# Substitutions in a nanobody against a Rhizobium toxin

The target is a Rhizobium toxin: MSVKSRSCKLLPKARQDLEAIWRYTFETWSLQQANTYYSELIGCFPELAAGTARGRKVSGIKPDYLALACGSHFIIYKGDAQTLTIIRILHRRMNIAAHL

The starting nanobody, numbered sequentially along the chain: QVQLVESGGGLVQPGGSLRLSCAASGSTSGIAIVGWYRQAPGEQRESVASMKSGGSTLYADSVKGRFTISRDNAKNTVALQMNSLKPEDTAVYYCHALEWTIRREFDYWGQGTQVTVSS

The two are predicted to dock like this:
Amino acid sequence: MSVKSRSCKLLPKARQDLEAIWRYTFETWSLQQANTYYSELIGCFPELAAGTARGRKVSGIKPDYLALACGSHFIIYKGDAQTLTIIRILHRRMNIAAHL
Amino acid sequence: QVQLVESGGGLVQPGGSLRLSCAASGSTSGIAIVGWYRQAPGEQRESVASMKSGGSTLYADSVKGRFTISRDNAKNTVALQMNSLKPEDTAVYYCHALEWTIRREFDYWGQGTQVTVSS
């Protein structure tokens, strides 16, 4: 059993958020920017799993949820010793509690 | 851990068609986006067409309506059907896969296949 890193799980809503961001970025700018930004967002996941990036607590939501700023979005996640769970990916200007 | 091999490039007259194929081997279960890029002489490499693992596709404006990205029934091959080719489409075409893993993200590139559109 590896004890060095956590597994990572993407909830269905977070997968939907990524799809919507990809399409929005494409429609606003370009396919190149959509692919680059998608890579930037998912590149934050290993940083969270390794503990080299850490989110902050957010008032008004479940106490075990954290938010990490990544690009123009917050990655809303929770984790225990074994698993990192990606719950949502919301634009930084959104009210987090209202969209959970 | 993923290997990509392109085929189908060649010389074609303006208005012609080519079909590129990208065969993927190795551990392909974690691929999030697969697609095609191209690089013309003296230019930066640019995205041409992309497909997410769920089947959603997007195209660069310069090729929309002329190029179609598709997945083979075997699910290990991605094709780019290129119709109504123009001299401006001359480039080396690369297959690209973005694999997502919890520990780090990985980009995989094929070696490229030359497409030349010329009289």
């Amino acid at each position: 059993m590896s004890v060095k890193s956590r597994s990572c799980k993407l909830l269905p809503k977070a997968r939907q958020d990524l799809e919507a961001i990809w399409r929005y970025t494409f429609e606003t700018w370009s396919l190149q920017q959509a692919n680059t930004y998608y890579s930037e967002l998912i590149g934050c996941f290993p940083e969270l799993a390794a503990g080299t990036a850490r989110g902050r607590k957010v008032s008004g939501i479940k106490p075990d949820y954290l938010a990490l700023a990544c690009g123009s979005h917050f990655i809303i996640y929770k984790g225990d010793a074994q698993t990192l769970t990606i719950i949502r990916i919301l634009h930084r200007r959104m009210n987090i509690a209202a969209h959970l | 851990q993923v290997q990509l091999v392109e085929s189908g490039g060649g010389l074609v007259q303006p208005g012609g068609s080519l079909r590129l194929s990208c065969a993927a081997s190795g551990s392909t279960s974690g691929i999030a986006i697969v697609g095609w890029y191209r690089q013309a002489p003296g230019e930066q490499r640019e995205s041409v067409a992309s497909m997410k693992s769920g089947g959603s596709t997007l195209y660069a404006d310069s090729v929309k309506g002329r190029f179609t990205i598709s997945r083979d029934n075997a699910k290990n091959t991605v094709a780019l059907q290129m119709n109504s080719l123009k001299p401006e489409d001359t480039a080396v075409y690369y297959c690209h896969a973005l694999e997502w893993t919890i520990r780090r993200e990985f980009d995989y590139w094929g070696q490229g296949t030359q497409v030349t559109v010329s009289s």

All structures and outcomes here come from computational prediction, and none has been measured.

## I33->F

Under I33->F in CDR1, the predicted interface becomes much weaker. Binder I33 packs against target W22 and Y38, but with phenylalanine the complex cannot be modelled reliably. A rigid ring is probably too bulky beside those aromatics. The starting design remains the current lead.

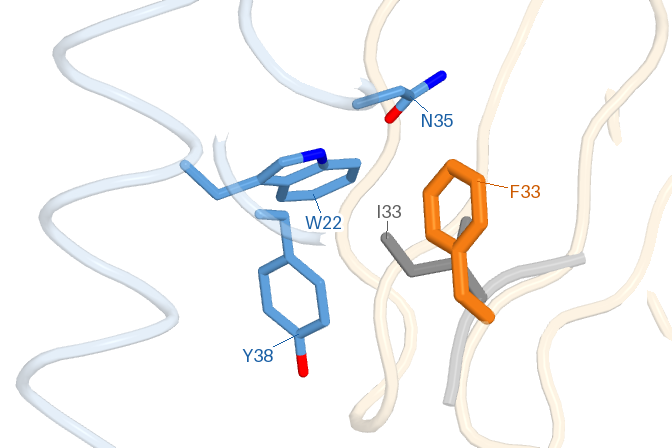
I33->F is overlaid on the lead's pose near target W22, N35 and Y38, with the old side chain gray, the new one orange and target residues blue. Throughout, dashed lines are the polar contacts of just the one model drawn; the text goes by what most predictions agree on, which may be fewer bonds.

## S50->N, L98->I and R104->H

This candidate is predicted to perform far worse than the current lead. In the lead, S50 in CDR2 rests on target W22 and hydrogen-bonds to N35. In CDR3, L98 lies against target Y38, S39 and I42, while R104 only grazes P46. No dependable pose emerges, and the three effects cannot be separated.

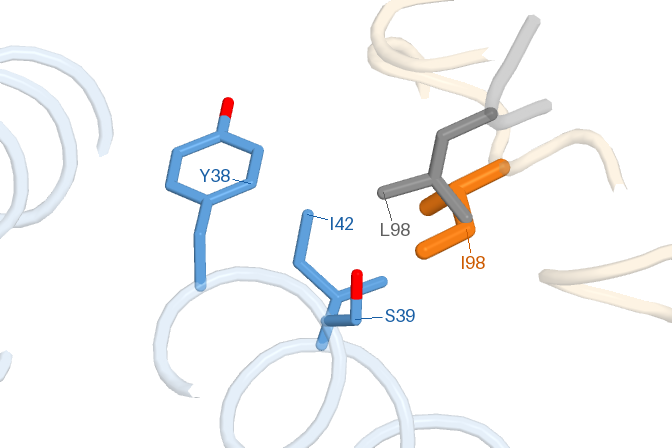
L98->I is shown with target Y38, S39 and I42.

## S50->I and Y59->F

With S50->I and Y59->F, both in CDR2, the modelled grip is far worse, and the binder's placement becomes uncertain. Isoleucine adds bulk and cannot make serine's hydrogen bond to target N35. Binder Y59 only skims target F26 and L31, so I suspect position 50.

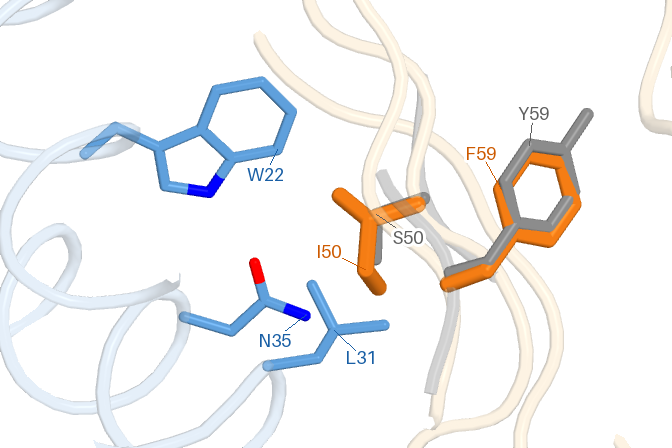
S50->I and Y59->F are overlaid on the lead's pose near target W22, L31 and N35.

## S50->Q, Y59->I and W100->F

Together these substitutions sharply decrease predicted affinity, leaving no trustworthy pose. Glutamine is much longer than the binder's S50, and phenylalanine shrinks W100, a CDR3 residue lying against target C8, I42 and F45. Either could matter, as could losing the peripheral Y59 ring.

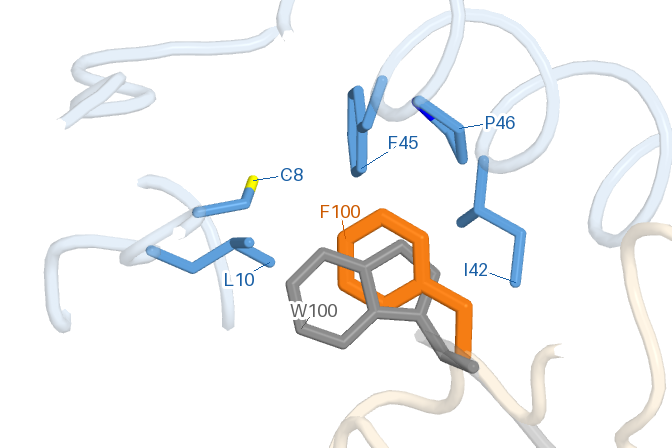
W100->F is shown with target C8, L10, I42, F45 and P46.

## W100->M and I102->P

If these go into CDR3, the target is expected to find the binder a far looser partner. The lead's I102 packs on target R6, S7, C8 and A49, beside the W100 patch. Proline may distort the loop while methionine reshapes that patch, but there is no reliable structure to check.

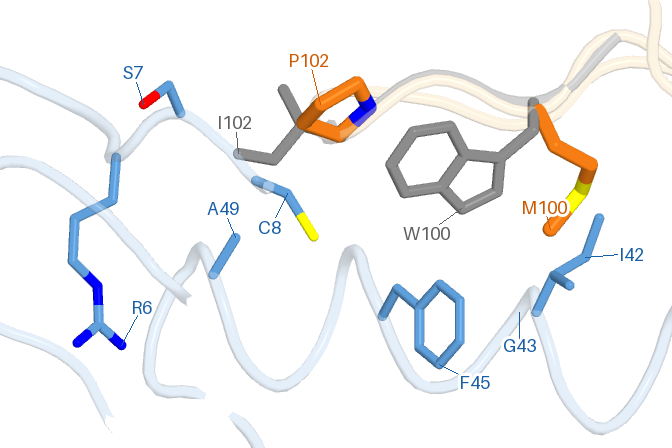
W100->M and I102->P are overlaid on the lead's pose near target R6, S7, C8, I42, F45 and A49.

## R104->G

R104->G weakens the predicted interaction. Arginine and glycine both just brush target P46, but elsewhere binder I33 and S50 slip off target W22, and framework S47 loses a hydrogen bond to Q32. Binder K52 gains packing on target Y38. Perhaps glycine loosens CDR3 and shifts the whole binder.

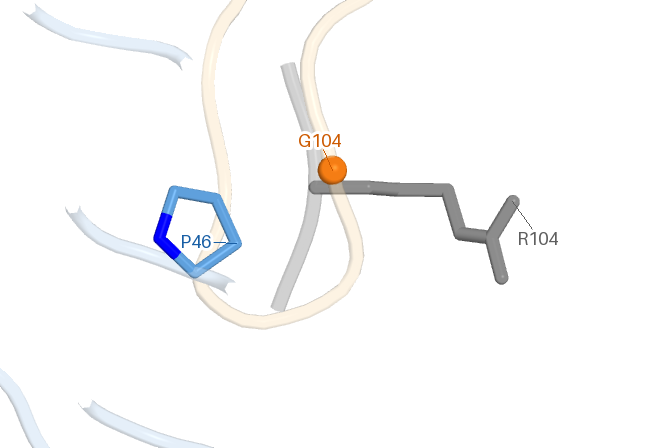
R104->G is shown with target P46.

## R103->Y

Under R103->Y in CDR3, the computed interface is weaker. Arginine hardly reaches target S5 and P46, whereas tyrosine packs on S5 and hydrogen-bonds to the R6 backbone. Despite further gains elsewhere, binder I33 and S50 again leave target W22, and S47 loses a hydrogen bond to Q32. Those contacts seem to matter more than the new ones.

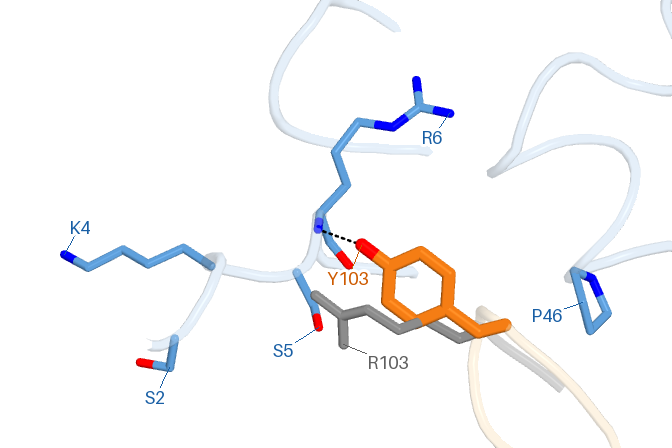
R103->Y is shown with target S5, R6 and P46.

## K52->R, S56->T and R104->H

This form is predicted to fare far worse than the current lead, with no settled pose. In the lead's CDR2, K52 packs on target E19 and W22, forms a salt bridge with E19 and hydrogen-bonds to Y38, while S56 hydrogen-bonds to E19 and R23. Arginine keeps the charge but may fit poorly, although no substitution is isolated here.

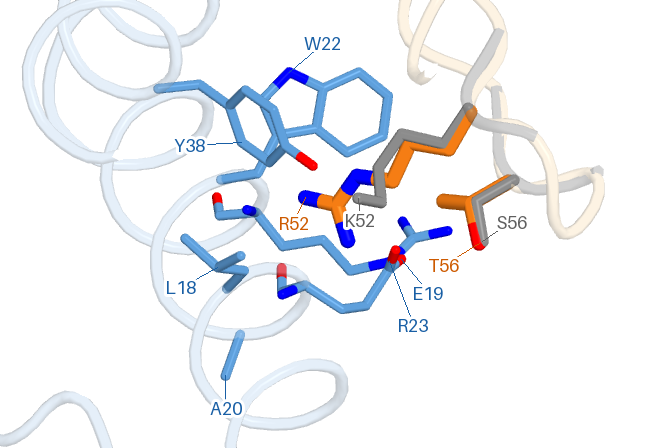
K52->R and S56->T are overlaid on the lead's pose near target E19, W22, R23 and Y38.

## L58->I

With L58->I in CDR2, the binder is predicted to grip far worse and cannot be placed reliably. Leucine nestles against target W22, F26 and L31. Isoleucine is equally large and hydrophobic but branches nearer the backbone, so this patch appears to select for shape.

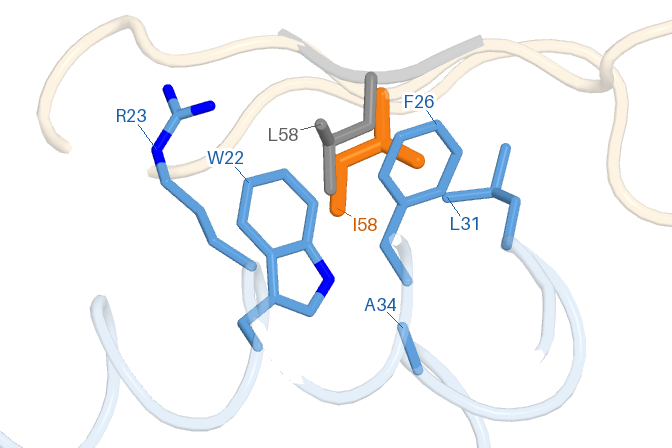
L58->I is overlaid on the lead's pose near target W22, F26 and L31.

## Y59->F and I102->M

This pair leaves predicted affinity about the same, and the lead stays. Binder F59 skims target F26 and L31 as tyrosine did, while M102 keeps target C8 and A49 but gives up R6 and S7. Tolerance of F59 here supports S50->I as the earlier problem.

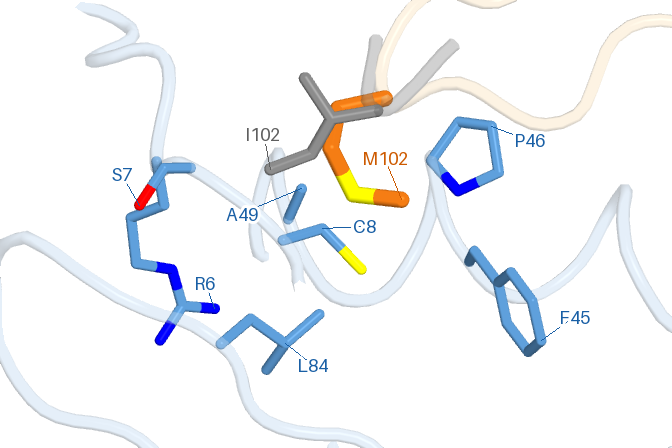
I102->M is shown with target R6, S7, C8 and A49.

## I33->V and S50->A

With I33->V and S50->A built in, the binder becomes a much looser partner in the prediction, without a credible pose. Both substitutions trim side chains resting on target W22, and alanine cannot hydrogen-bond to target N35. Either loss could be responsible.

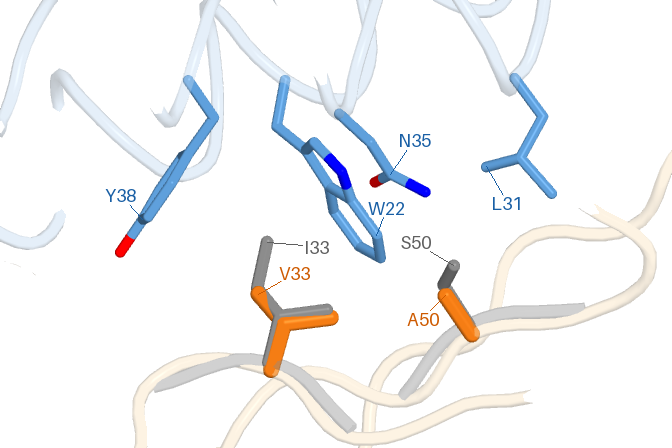
I33->V and S50->A are overlaid on the lead's pose near target W22, L31, N35 and Y38.

## I33->L, T57->A and L58->V

This combination greatly weakens the modelled interaction and leaves the pose unresolved. Binder T57, in CDR2, has only glancing contact with target W22 and R23. I suspect L58->V, since valine shares isoleucine's early branching and is shorter still.

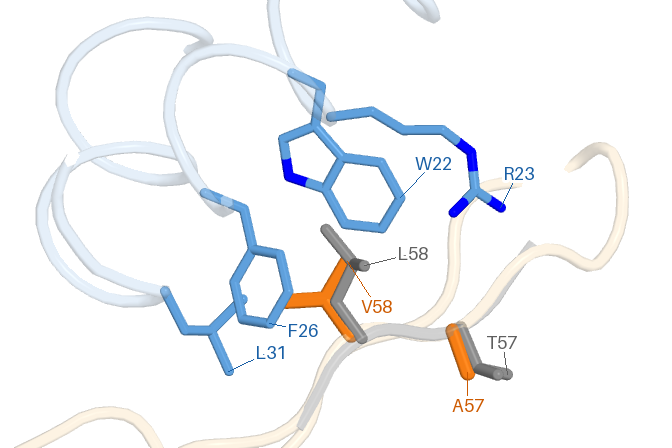
T57->A and L58->V are overlaid on the lead's pose near target W22, R23, F26 and L31.

## A32->L, I33->L and S56->T

Under these substitutions the predicted interface becomes stronger, and this candidate becomes the current lead. Binder L33 keeps target W22 and Y38. In CDR1, A32 packed on target Y38, whereas L32 lightly touches R15, Y38 and I42. Binder T56 trades serine's hydrogen bonds for packing on target W22.

Elsewhere, binder S47 gains a hydrogen bond to target N35, F106 picks up I42, and I102 loses S7. The credit cannot be divided, but L33 and T56 are evidently acceptable in this setting.

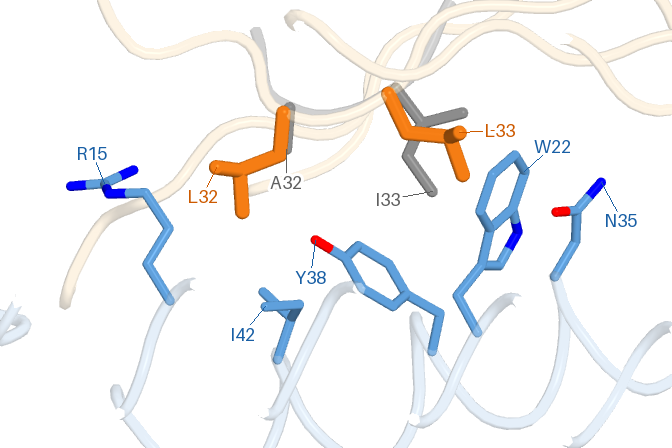
A32->L and I33->L are shown with target R15, W22, Y38 and I42.

## Y59->K

The Y59->K form is predicted to perform on a par with the current lead and is not kept. Lysine, like tyrosine, only skirts target F26 and L31, which probably explains why even a charge is tolerated.

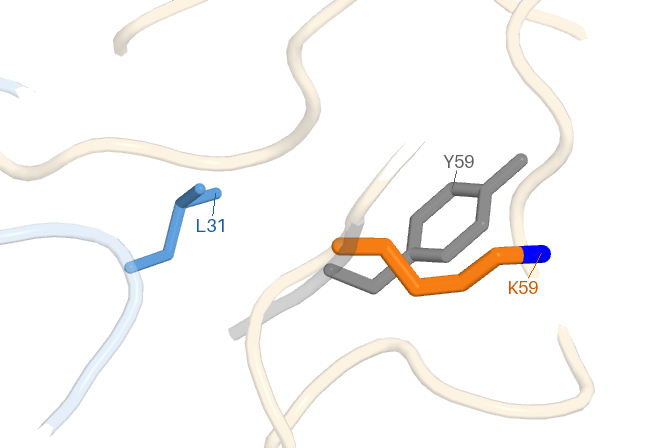
Y59->K is shown with target L31.

## L33->V and L58->F

With L33->V and L58->F, the expected grip is far worse, and no convincing pose remains. Valine shortens the side chain reaching target W22 and Y38, while phenylalanine may crowd W22 and F26. Position 58 already looks sensitive, but either substitution could contribute.

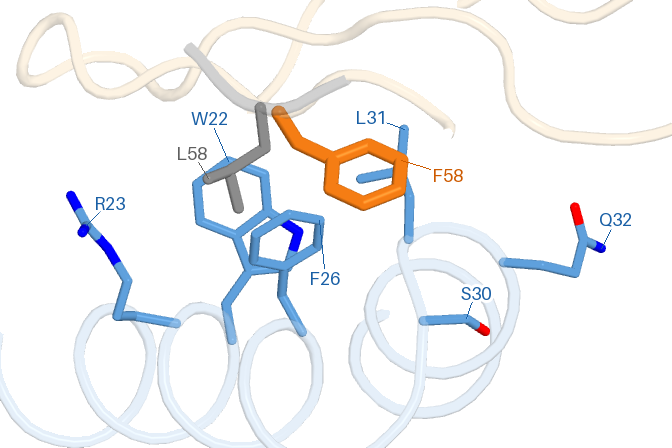
L58->F is overlaid on the lead's pose near target W22, F26 and L31.

## K52->L and T101->G

This pair increases predicted affinity and is carried forward. In the outgoing lead, K52 packs on target E19 and W22 and hydrogen-bonds to Y38, but no longer forms the salt bridge. Leucine packs on all three, suggesting that a nonpolar side chain suits these aromatics.

In CDR3, G101 grazes target F45 and P46 as threonine did. Binder L32, W100 and F106 gain target L10, K9 and S39 respectively, so loop adjustment may also contribute.

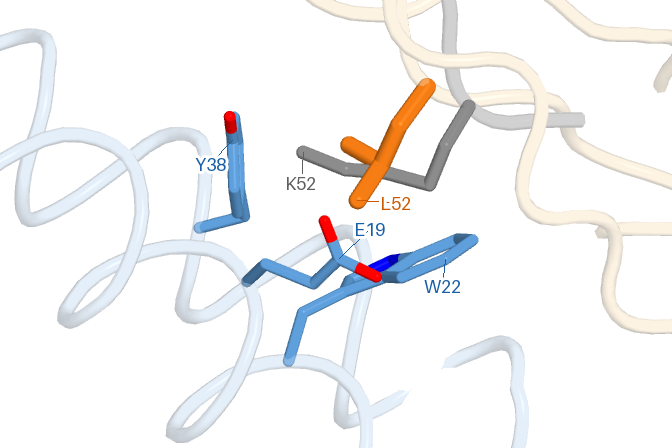
K52->L is shown with target E19, W22 and Y38.

## W100->L

Given W100->L, the binder is predicted to be a tighter partner, and this becomes the current lead. Leucine retains tryptophan's packing on target C8, L10 and F45, dropping K9. Binder I102 regains target S7, while L32 loses L10. A compact side chain may seat the loop better, and the earlier phenylalanine and methionine were never tested alone.

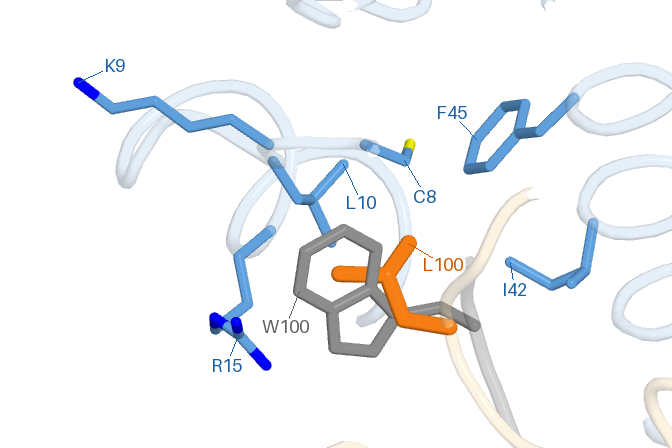
W100->L is shown with target C8, K9, L10 and F45.

## T56->S

T56->S leaves the predicted interaction essentially unchanged, so threonine stays. In this lead T56 hydrogen-bonds to target E19 and packs on W22. Serine keeps the bond but loses the packing, while binder L58 gains target R23 and L31. The methyl group appears dispensable.

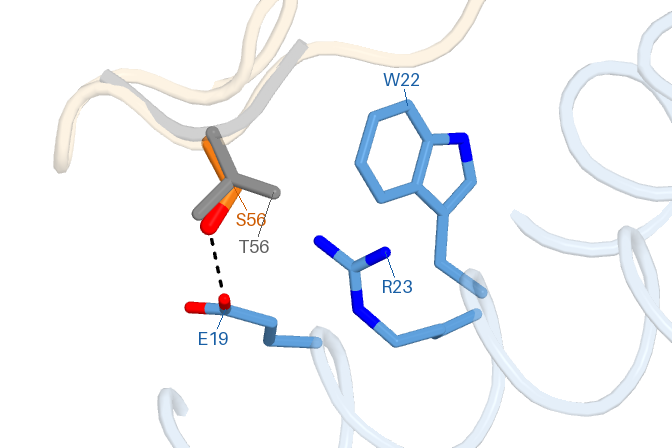
T56->S is shown with target E19, W22 and R23.

## What the target wants from a binder

The best design carries A32->L, I33->L, K52->L, S56->T, W100->L and T101->G. It is predicted to bind far better than the start, with a confidently modelled interface.

Its sequence is: QVQLVESGGGLVQPGGSLRLSCAASGSTSGILLVGWYRQAPGEQRESVASMLSGGTTLYADSVKGRFTISRDNAKNTVALQMNSLKPEDTAVYYCHALELGIRREFDYWGQGTQVTVSS

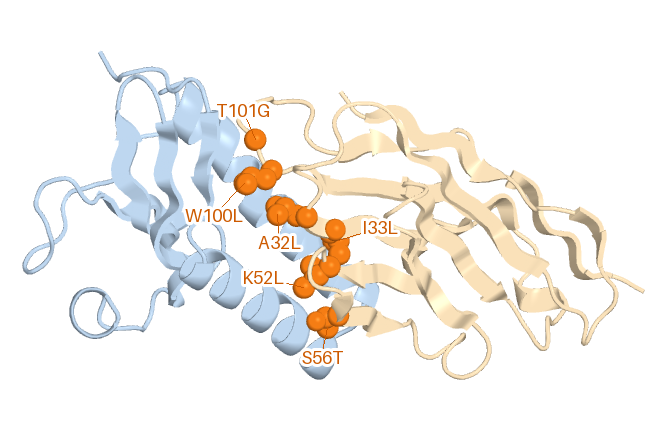
The final complex shows the target in pale blue, the binder in pale orange and side chains that differ from the start as orange spheres.

The predictions favor well-fitted aliphatic side chains around the target's aromatics. Binder L33, L52 and L58 surround target W22, with L58 also meeting F26, while L32, L33, L52 and L98 cover Y38. In CDR3, L100 suits target C8, L10 and F45, I102 reaches C8 and A49, and F106 lies on S39, I42 and G43.

Small hydroxyl residues supply the polar contacts: binder S47 to target Q32 and N35, S50 to N35, and threonine or serine at 56 to E19. Binder position 59 is comparatively permissive.

The predictions argue against phenylalanine at binder position 33, isoleucine at 58, tyrosine at 103 and glycine at 104. Every candidate replacing S50 also fares badly, though always alongside other substitutions. Above all, they favor preserving the packing around target W22, even when a substitution offers new contacts at the edge.